# Nanobody variants against a molybdopterin synthase sulfur carrier subunit

A phenylalanine on a β-strand, with leucine and isoleucine side chains nearby, marked this site on the target, the molybdopterin synthase sulfur carrier subunit from Hypocreomycetidae. All structures and outcomes below came from computation, and none was measured at the bench.

Target sequence: MSATAASTGQCTVLYFAAASSYTGRESETFPAPVPLAQLLAAVERRHPGIRARVLDSCLVTVNLDYVDVPQPGIDDAGVVIQAADEVAIIPPVSSG

Starting nanobody: EVQLVESGGGLVQPGRSLTLSCAASGFDVGTHLTGWYRQAPGKQRELVAAILGDEMFYADSVKGRFTISRDNAKNSIYLQMNSLRPEDTALYYCAAPVRLYGIGRGYWGQGTQVTVSS

The predicted pose of the binder on its target:
Amino acid sequence: MSATAASTGQCTVLYFAAASSYTGRESETFPAPVPLAQLLAAVERRHPGIRARVLDSCLVTVNLDYVDVPQPGIDDAGVVIQAADEVAIIPPVSSG
Amino acid sequence: EVQLVESGGGLVQPGRSLTLSCAASGFDVGTHLTGWYRQAPGKQRELVAAILGDEMFYADSVKGRFTISRDNAKNSIYLQMNSLRPEDTALYYCAAPVRLYGIGRGYWGQGTQVTVSS
Repeated sequence: MSATAASTGQCTVLYFAAASSYTGRESETFPAPVPLAQLLAAVERRHPGIRARVLDSCLVTVNLDYVDVPQPGIDDAGVVIQAADEVAIIPPVSSG
Repeated sequence: EVQLVESGGGLVQPGRSLTLSCAASGFDVGTHLTGWYRQAPGKQRELVAAILGDEMFYADSVKGRFTISRDNAKNSIYLQMNSLRPEDTALYYCAAPVRLYGIGRGYWGQGTQVTVSS
């Protein structure tokens, strides 16, 4: 039985609402594994200004489970995003 | 309480179509991210399509063949699957991250089986 414990690959970031408008994309791939804080920093590097405009106010899910968003300089780097994980960036939506 | 109930799966020949339905209760599909995942035997579960408001996401493997839609009056989402292929065979789940009383978690249906075979 070949055991493939490859930890290296790509994760997918899904952009919704203002995140989609800001990036001009519905999704993007990034190298994984990567701690969430570093992933969000990578997103900011590709899309300058997105942290202040979008990420500071958004909810984040990993495989449809809400996760805490680490604050730079205060929190740990957050959960480690694995290859093939989906990370959704969900800016606030007005409750109906 | 939050519930998601899938229906519409079945056995179909390649090239045919199916429509999956997901009836939601306990939250409003019009204001929450909702999506379809699938899992084939021995494979990891993968996102197929997701919808939030009027925005949709599709996995590359299904783009152009599958369409996600929402009916707010029935509090339901749908997955129209056209040009089905054997590799689309999987258990399809409806799922949503829902925040209740300040606590967010993912909710999943029981799944509906889609089998594409000659």

At the start, Leu33 in the nanobody's first binding loop, CDR1, lay against target Phe16, Leu64 and Ile90. In CDR2, Leu52 and Glu55 also met target Phe16, while Phe57 rested on target Leu14 and Ser27. CDR3 reached target Thr61, Leu64, Asp65 and Tyr66, and framework Lys63 formed a salt bridge with target Glu26.

Each round made two mutations in the parent, the best design so far, and they were carried forward only if the variant came out ahead. Residues belong to the nanobody unless marked as the target's.

## Round 1: Ile58 and Tyr96

With isoleucine in place of Tyr58 in CDR2 and tyrosine in place of Ala96 in CDR3, predicted binding was weaker. Tyr58 had made no steady contact, and Ala96 had only grazed target Leu64. The variant could not be placed reliably, and the old contacts did not explain the loss.

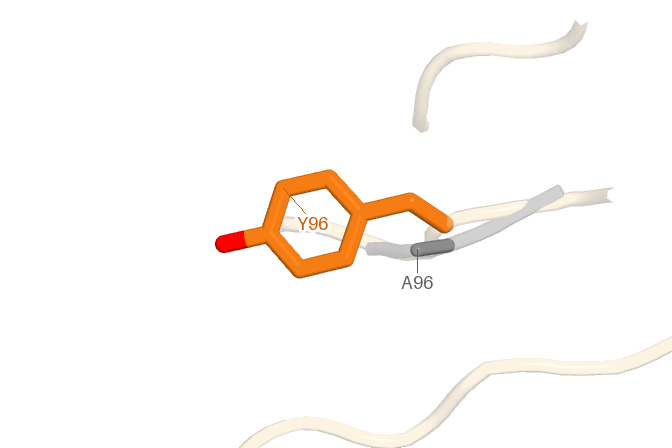
Tyrosine in place of Ala96, overlaid on the parent's pose, with the old side chain gray, the new one orange and no target residue (blue in other close-ups) near enough to draw. Each close-up shows one of several predicted models, with close polar atoms joined by dashes; the text counts only contacts that most of the models share.

## Round 2: Ser55 and Ile57

Serine in place of Glu55 and isoleucine in place of Phe57, both in CDR2, came out far ahead in the prediction and were carried forward. Ser55 kept the contact with target Phe16 and the hydrogen bond to the backbone of target Ala17, and now also packed against that alanine. Ile57 stayed on target Leu14 and exchanged target Ser27 for Phe16 and Glu26.

Elsewhere, Thr31, Ala50 and Leu52 gained contacts with target Ser95, Phe16 and Ile90, respectively, while Leu47 left target Glu86. The two smaller side chains may have let CDR2 settle closer around the target's phenylalanine, though their contributions could not be separated.

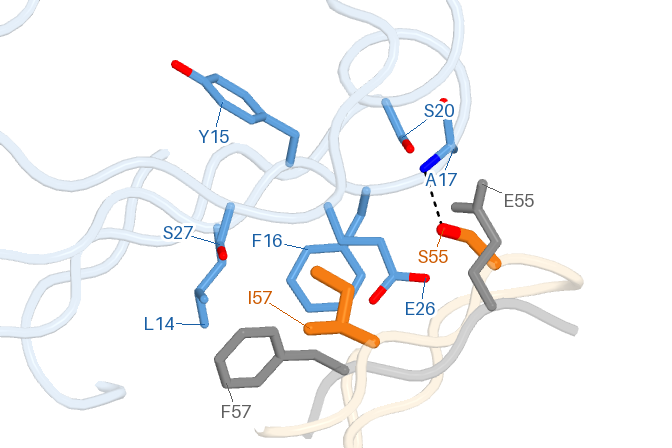
Isoleucine in place of Phe57 and serine in place of Glu55, beside target Leu14, Phe16, Ala17 and Glu26.

## Round 3: Met52 and Arg56

Methionine in place of Leu52 and arginine in place of Met56 weakened predicted binding. Met52 met target Phe16, Ile90 and Val93 just as leucine had, and position 56 still only brushed target Glu26. However, Thr31 lost its packing against target Ser95, as did Ser55 against target Ala17, suggesting a shift in how the loops sat.

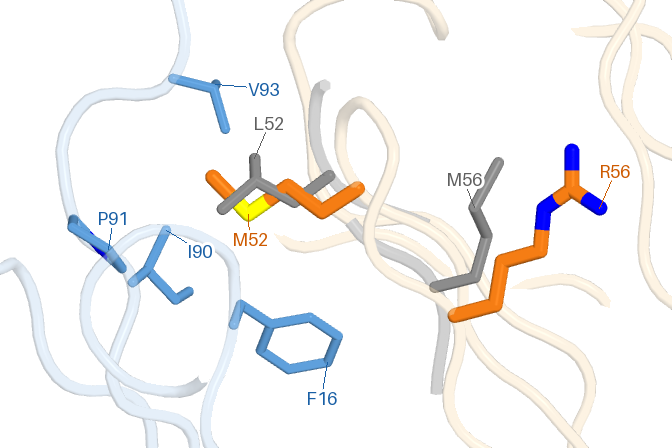
Methionine in place of Leu52 and arginine in place of Met56, with target Phe16, Ile90 and Val93.

## Round 4: Gly33 and Phe104

A variant with glycine in place of Leu33 and phenylalanine in place of Gly104 fell far behind in the prediction. Leu33 had covered target Phe16 and Ile90, while Gly104 in CDR3 had skimmed target Tyr66. No dependable pose emerged. Removing the leucine may have left a hydrophobic cavity, and the added ring may have crowded CDR3.

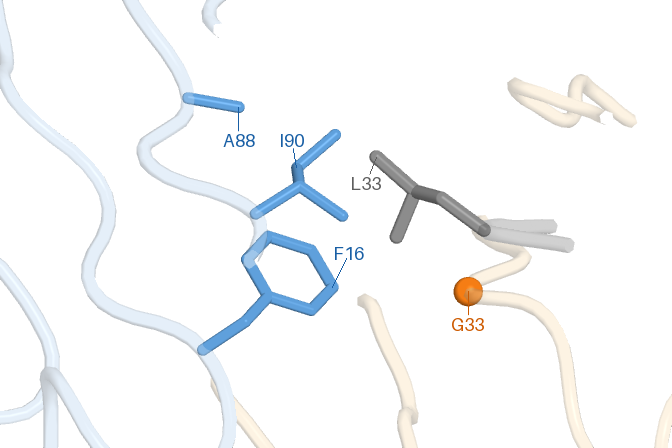
Glycine in place of Leu33, facing target Phe16, Ala88 and Ile90.

## Round 5: Gln52 and Leu98

Glutamine in place of Leu52, with leucine in place of Val98 in CDR3, gave weaker predicted binding. Gln52 retained target Val93 but let go of target Phe16 and Ile90, and position 98 remained at the fringe of target Tyr66. Leu47 gained a backbone hydrogen bond to target Glu86, while Thr31 and Ser55 each lost packing. A polar amide probably suited this hydrophobic patch less well than leucine.

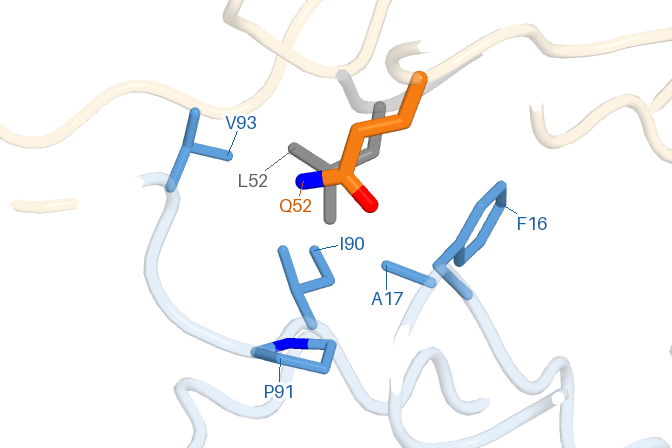
Glutamine in place of Leu52, near target Phe16, Ile90 and Val93.

## Round 6: Arg52 and Lys105

With arginine in place of Leu52 and lysine in place of Arg105 in CDR3, predicted binding was much weaker. The complex could not be modelled with confidence. Leu52 had lain on target Phe16, Ile90 and Val93, whereas Arg105 had scarcely reached target Leu64 and Asp65, so a charge on the nonpolar patch seemed the likelier cause.

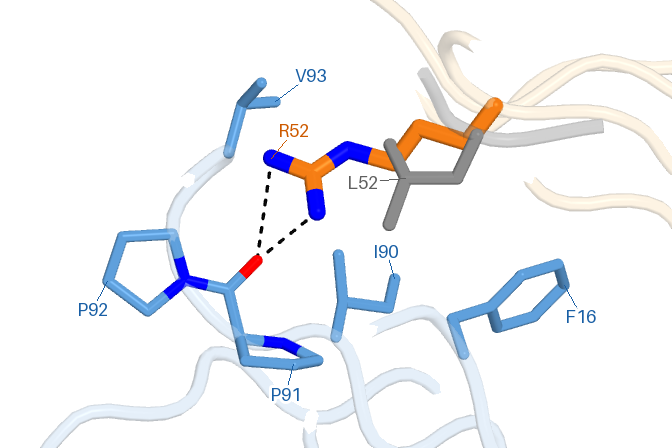
Arginine in place of Leu52, near target Phe16, Ile90 and Val93.

## Round 7: Ile33 and Ala97

Isoleucine in place of Leu33 and alanine in place of Pro97 strengthened predicted binding, giving a new parent. Ile33 kept target Phe16 and Ile90. In CDR3, Ala97 held target Leu64 and Tyr66 but gave up target Thr61. Framework Tyr37 gained packing against target Glu86, while Thr31 left target Ser95 and Leu52 left target Ile90.

Alanine has a backbone NH that proline lacks and allows more backbone freedom, which may have helped CDR3 fit. The contacts alone did not settle the cause.

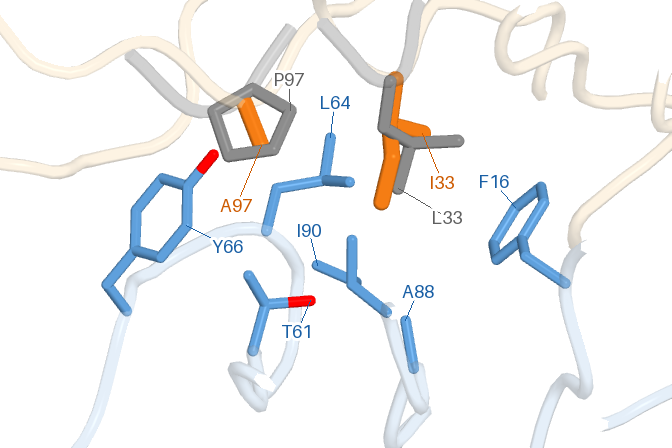
Isoleucine in place of Leu33 and alanine in place of Pro97, with target Phe16, Leu64, Tyr66 and Ile90.

## Round 8: Leu51 and Lys105

Leucine in place of Ile51 in CDR2 and lysine in place of Arg105 left predicted binding about the same, so the parent stayed. Before and after, position 51 grazed target Phe16, and position 105 grazed target Leu64, Asp65 and Tyr66. Conservative mutations at these margins appeared to be tolerated.

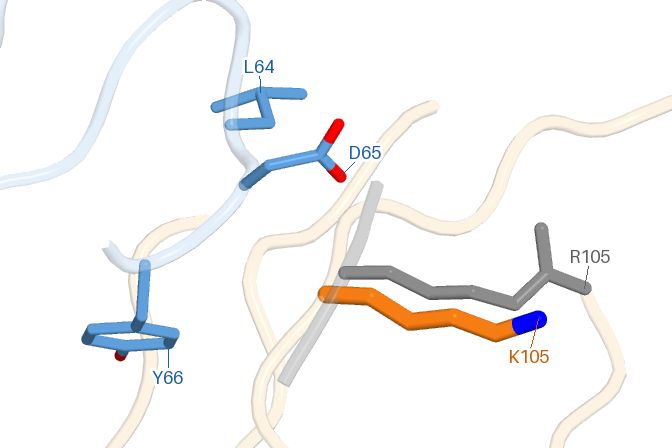
Lysine in place of Arg105, beside target Leu64, Asp65 and Tyr66.

## Round 9: Ile104 and Ile105

Isoleucine in place of both Gly104 and Arg105 put the variant far behind in the prediction. In this parent, Gly104 shared a backbone-to-backbone hydrogen bond with target Tyr66, and Arg105 lightly touched the same loop. The variant's pose was uncertain. Adjacent β-branched residues may have prevented a backbone shape that glycine allowed.

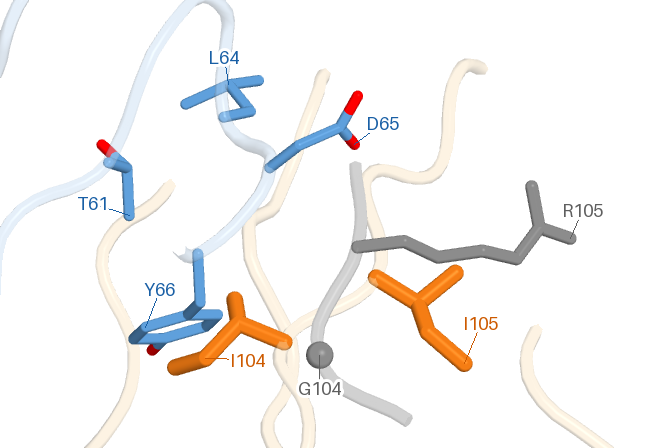
Isoleucine in place of Gly104 and Arg105, overlaid on the parent's pose near target Leu64, Asp65 and Tyr66.

## Round 10: Asp55 and Ile99

Aspartate in place of Ser55, together with isoleucine in place of Arg99 in CDR3, made predicted binding much weaker. Asp55 kept the hydrogen bond to target Ala17, but its packing moved from that residue to target Phe16. Ile99 kept target Tyr66 and added target Leu59, while Tyr58 lost a backbone hydrogen bond to target Glu26. Partly burying a carboxylate beside an aromatic ring may have been costly, although Ile99 could also have contributed.

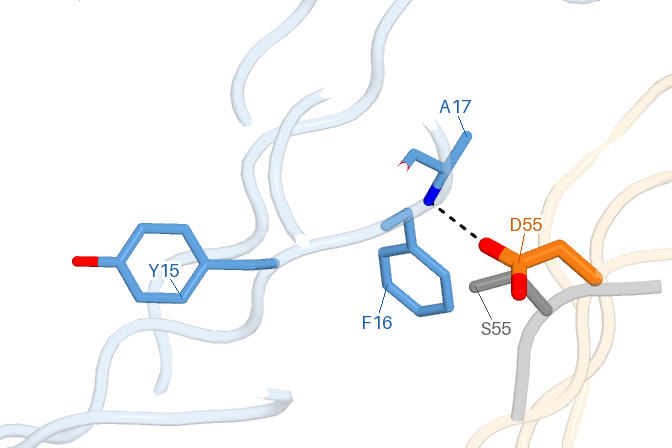
Aspartate in place of Ser55, beside target Tyr15, Phe16 and Ala17.

## Round 11: Ser58 and Leu98

The pairing of serine in place of Tyr58 and leucine in place of Val98 came out behind in the prediction. Position 58 kept its backbone hydrogen bond to target Glu26, and position 98 still hardly reached target Tyr66. These unchanged contacts offered no explanation.

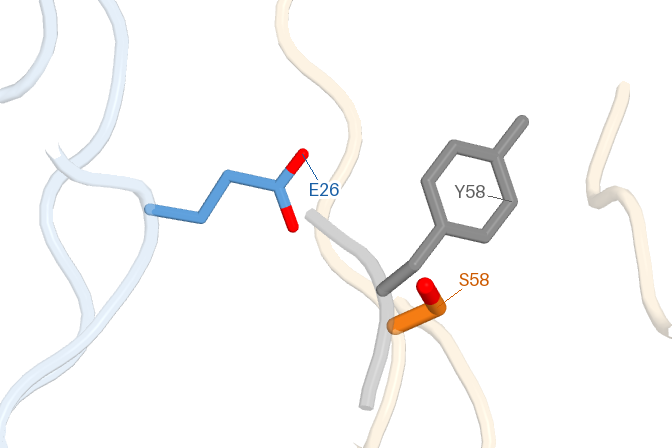
Serine in place of Tyr58, next to target Glu26.

## Round 12: Leu33 and Tyr52

With leucine in place of Ile33 and tyrosine in place of Leu52, predicted binding was stronger, and this variant became the parent. Leu33, the starting residue, added target Leu64 to its contacts with target Phe16 and Ile90. Where Leu52 had packed only against target Phe16, Tyr52 spanned target Phe16, Ile90, Pro91 and Val93 and hydrogen-bonded to that proline's backbone.

Tyrosine offers a broad nonpolar face with a polar tip, a plausible match for a hydrophobic patch edged by exposed backbone. Both positions gained contacts, so neither could take sole credit.

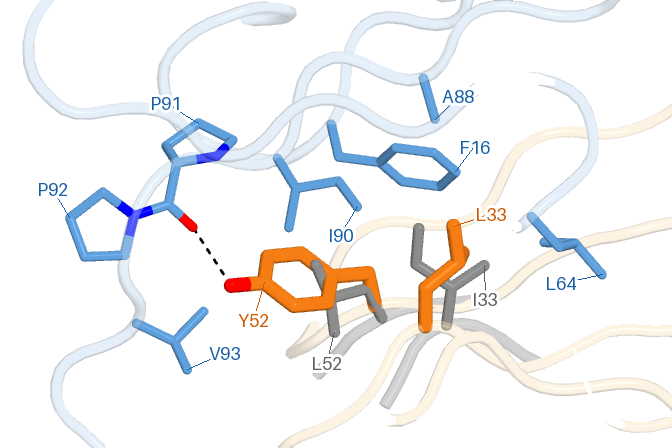
Leucine in place of Ile33 and tyrosine in place of Leu52, with target Phe16, Leu64, Ile90, Pro91 and Val93.

## Round 13: Ile97 and Ile99

Isoleucine in place of both Ala97 and Arg99 sharply weakened predicted binding. Ala97 had nestled against target Leu64 and Tyr66, with a backbone hydrogen bond to the latter, and Arg99 had leaned on the same tyrosine. No reliable pose was found, perhaps because position 97 had too little room for a branched side chain.

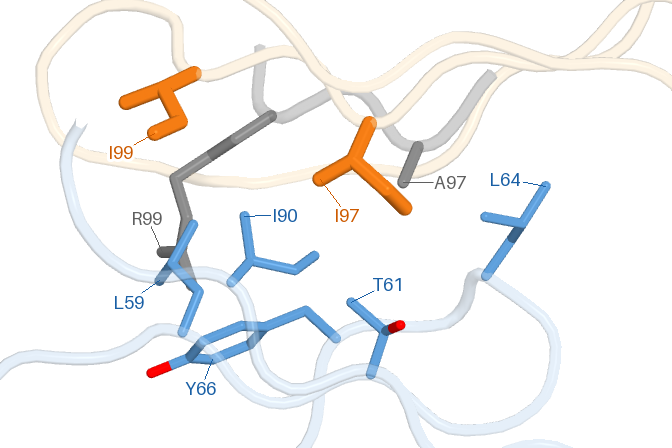
Isoleucine in place of Ala97 and Arg99, near target Leu59, Thr61, Leu64 and Tyr66.

## Round 14: Leu52 and Arg57

Leucine in place of Tyr52 and arginine in place of Ile57 came out far behind in the prediction. Leu52 retained only target Phe16. Arg57 left target Leu14 but formed a salt bridge with target Glu26 and hydrogen bonds to target Ser20 and the backbone of target Tyr15 and Glu26.

Meanwhile, Lys63 lost its own salt bridge to that glutamate, Ser55 its hydrogen bond to target Ala17, and Ala50 its contact with target Phe16. The new polar contacts apparently did not repay the lost packing and bonds.

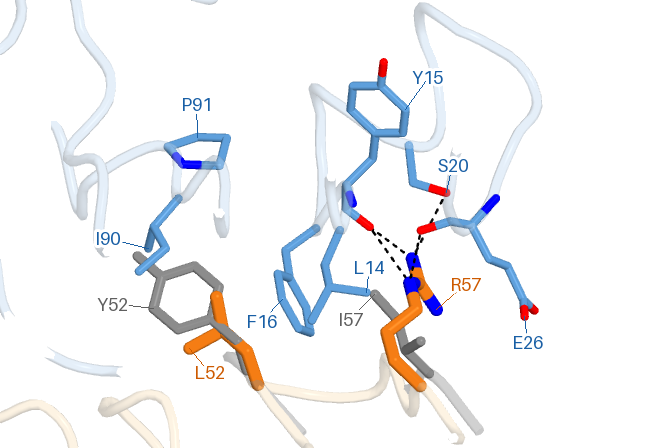
Arginine in place of Ile57 and leucine in place of Tyr52, with target Leu14, Phe16, Glu26 and Pro91.

## Round 15: Ser54 and Met99

With serine in place of Asp54 in CDR2 and methionine in place of Arg99, the prediction was about level, and the parent was retained. Position 54 had no lasting target contact either way. Met99 lay against target Tyr66 as arginine had, suggesting that this contact did not need a charge.

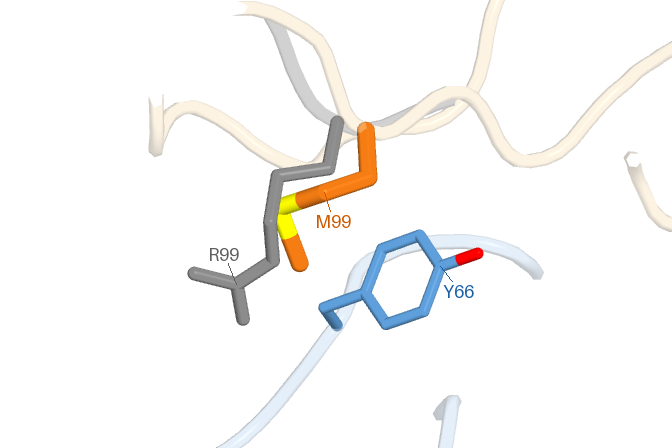
Methionine in place of Arg99, beside target Tyr66.

## Round 16: Asp55 and Gly101

Aspartate in place of Ser55 and glycine in place of Tyr101 in CDR3 yielded weaker predicted binding. Asp55 still bonded to the backbone of target Ala17, but both it and Ala50 came off target Phe16, and the Lys63 salt bridge disappeared. This again suggested that an acid suited position 55 poorly. Position 101 had no steady contact before or after, though glycine could have loosened its loop.

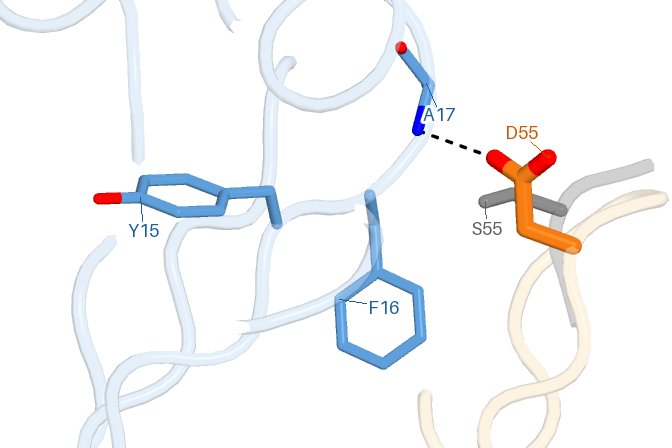
Aspartate in place of Ser55, near target Tyr15, Phe16 and Ala17.

## Round 17: Ile33 and Tyr97

A variant carrying isoleucine in place of Leu33 and tyrosine in place of Ala97 landed far behind in the prediction. It had no trustworthy pose. Ile33 had been accommodated in an earlier parent, so suspicion fell on the large ring at position 97, where alanine had fitted against target Leu64 and Tyr66.

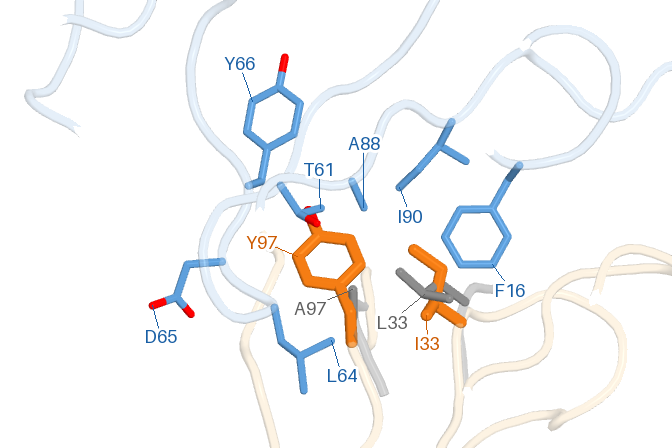
Isoleucine in place of Leu33 and tyrosine in place of Ala97, with target Phe16, Leu64, Tyr66 and Ile90.

## Round 18: Lys99 and Ile104

Lysine in place of Arg99 and isoleucine in place of Gly104 gave much weaker predicted binding. Lys99 stayed on target Tyr66, and Ile104 packed against that ring, which glycine had only brushed. The contacts did not account for the drop, but every variant replacing Gly104 had fared much worse, consistent with a need for its backbone freedom.

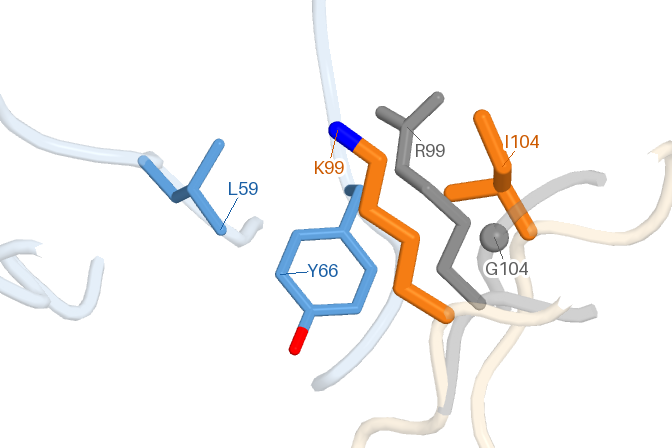
Lysine in place of Arg99 and isoleucine in place of Gly104, near target Leu59 and Tyr66.

## Round 19: His57 and Tyr105

With histidine in place of Ile57 and tyrosine in place of Arg105, the variant came out far behind in the prediction. His57 kept target Leu14 and Phe16 but lost target Glu26, and framework Leu47 slipped off target Leu14. Position 105 remained marginal. A flat, polar ring may have filled the space at position 57 less well than isoleucine, though an effect of Tyr105 was not excluded.

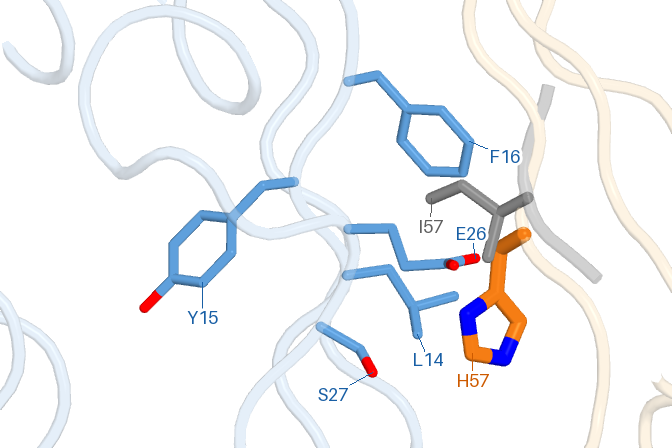
Histidine in place of Ile57, beside target Leu14, Phe16 and Glu26.

## The final design and what the predictions favored

The best design was the variant from round 12, with a confidently modelled interface and much stronger predicted binding than the start. It differed from the start at Tyr52, Ser55, Ile57 and Ala97.

Final nanobody: EVQLVESGGGLVQPGRSLTLSCAASGFDVGTHLTGWYRQAPGKQRELVAAIYGDSMIYADSVKGRFTISRDNAKNSIYLQMNSLRPEDTALYYCAAAVRLYGIGRGYWGQGTQVTVSS

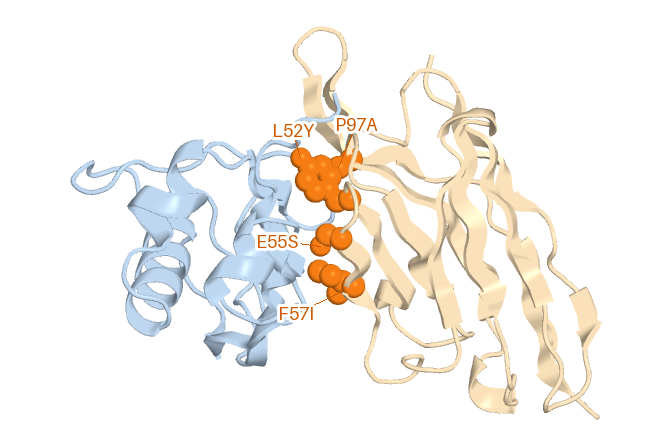
The final complex, with the target pale blue, the nanobody pale orange and side chains that differ from the start as orange spheres.

Because mutations came in pairs, preferences at single positions remained inferences. Around target Phe16, the predictions favored close, uncharged packing: leucine or isoleucine at position 33, tyrosine at 52 reaching target Ile90, Pro91 and Val93, a small serine at 55 bonding to the backbone of target Ala17, and isoleucine at 57 against target Leu14.

Along the target loop from Leu64 to Tyr66, they favored alanine at 97, glycine at 104 and a long side chain such as arginine or methionine at 99, with Gly106 supplying backbone hydrogen bonds. Ala50 and framework Tyr37, Leu47, Lys63 and Trp108 completed the interface but were never varied.

The predictions went against variants with glycine at 33, glutamine or arginine at 52, an acid at 55, arginine or histidine at 57, or bulk at 97 or 104. Overall, they favored a binder that covered the target's hydrophobic strands, hydrogen-bonded to the neighboring backbone and kept small residues where CDR3 approached the target's loop.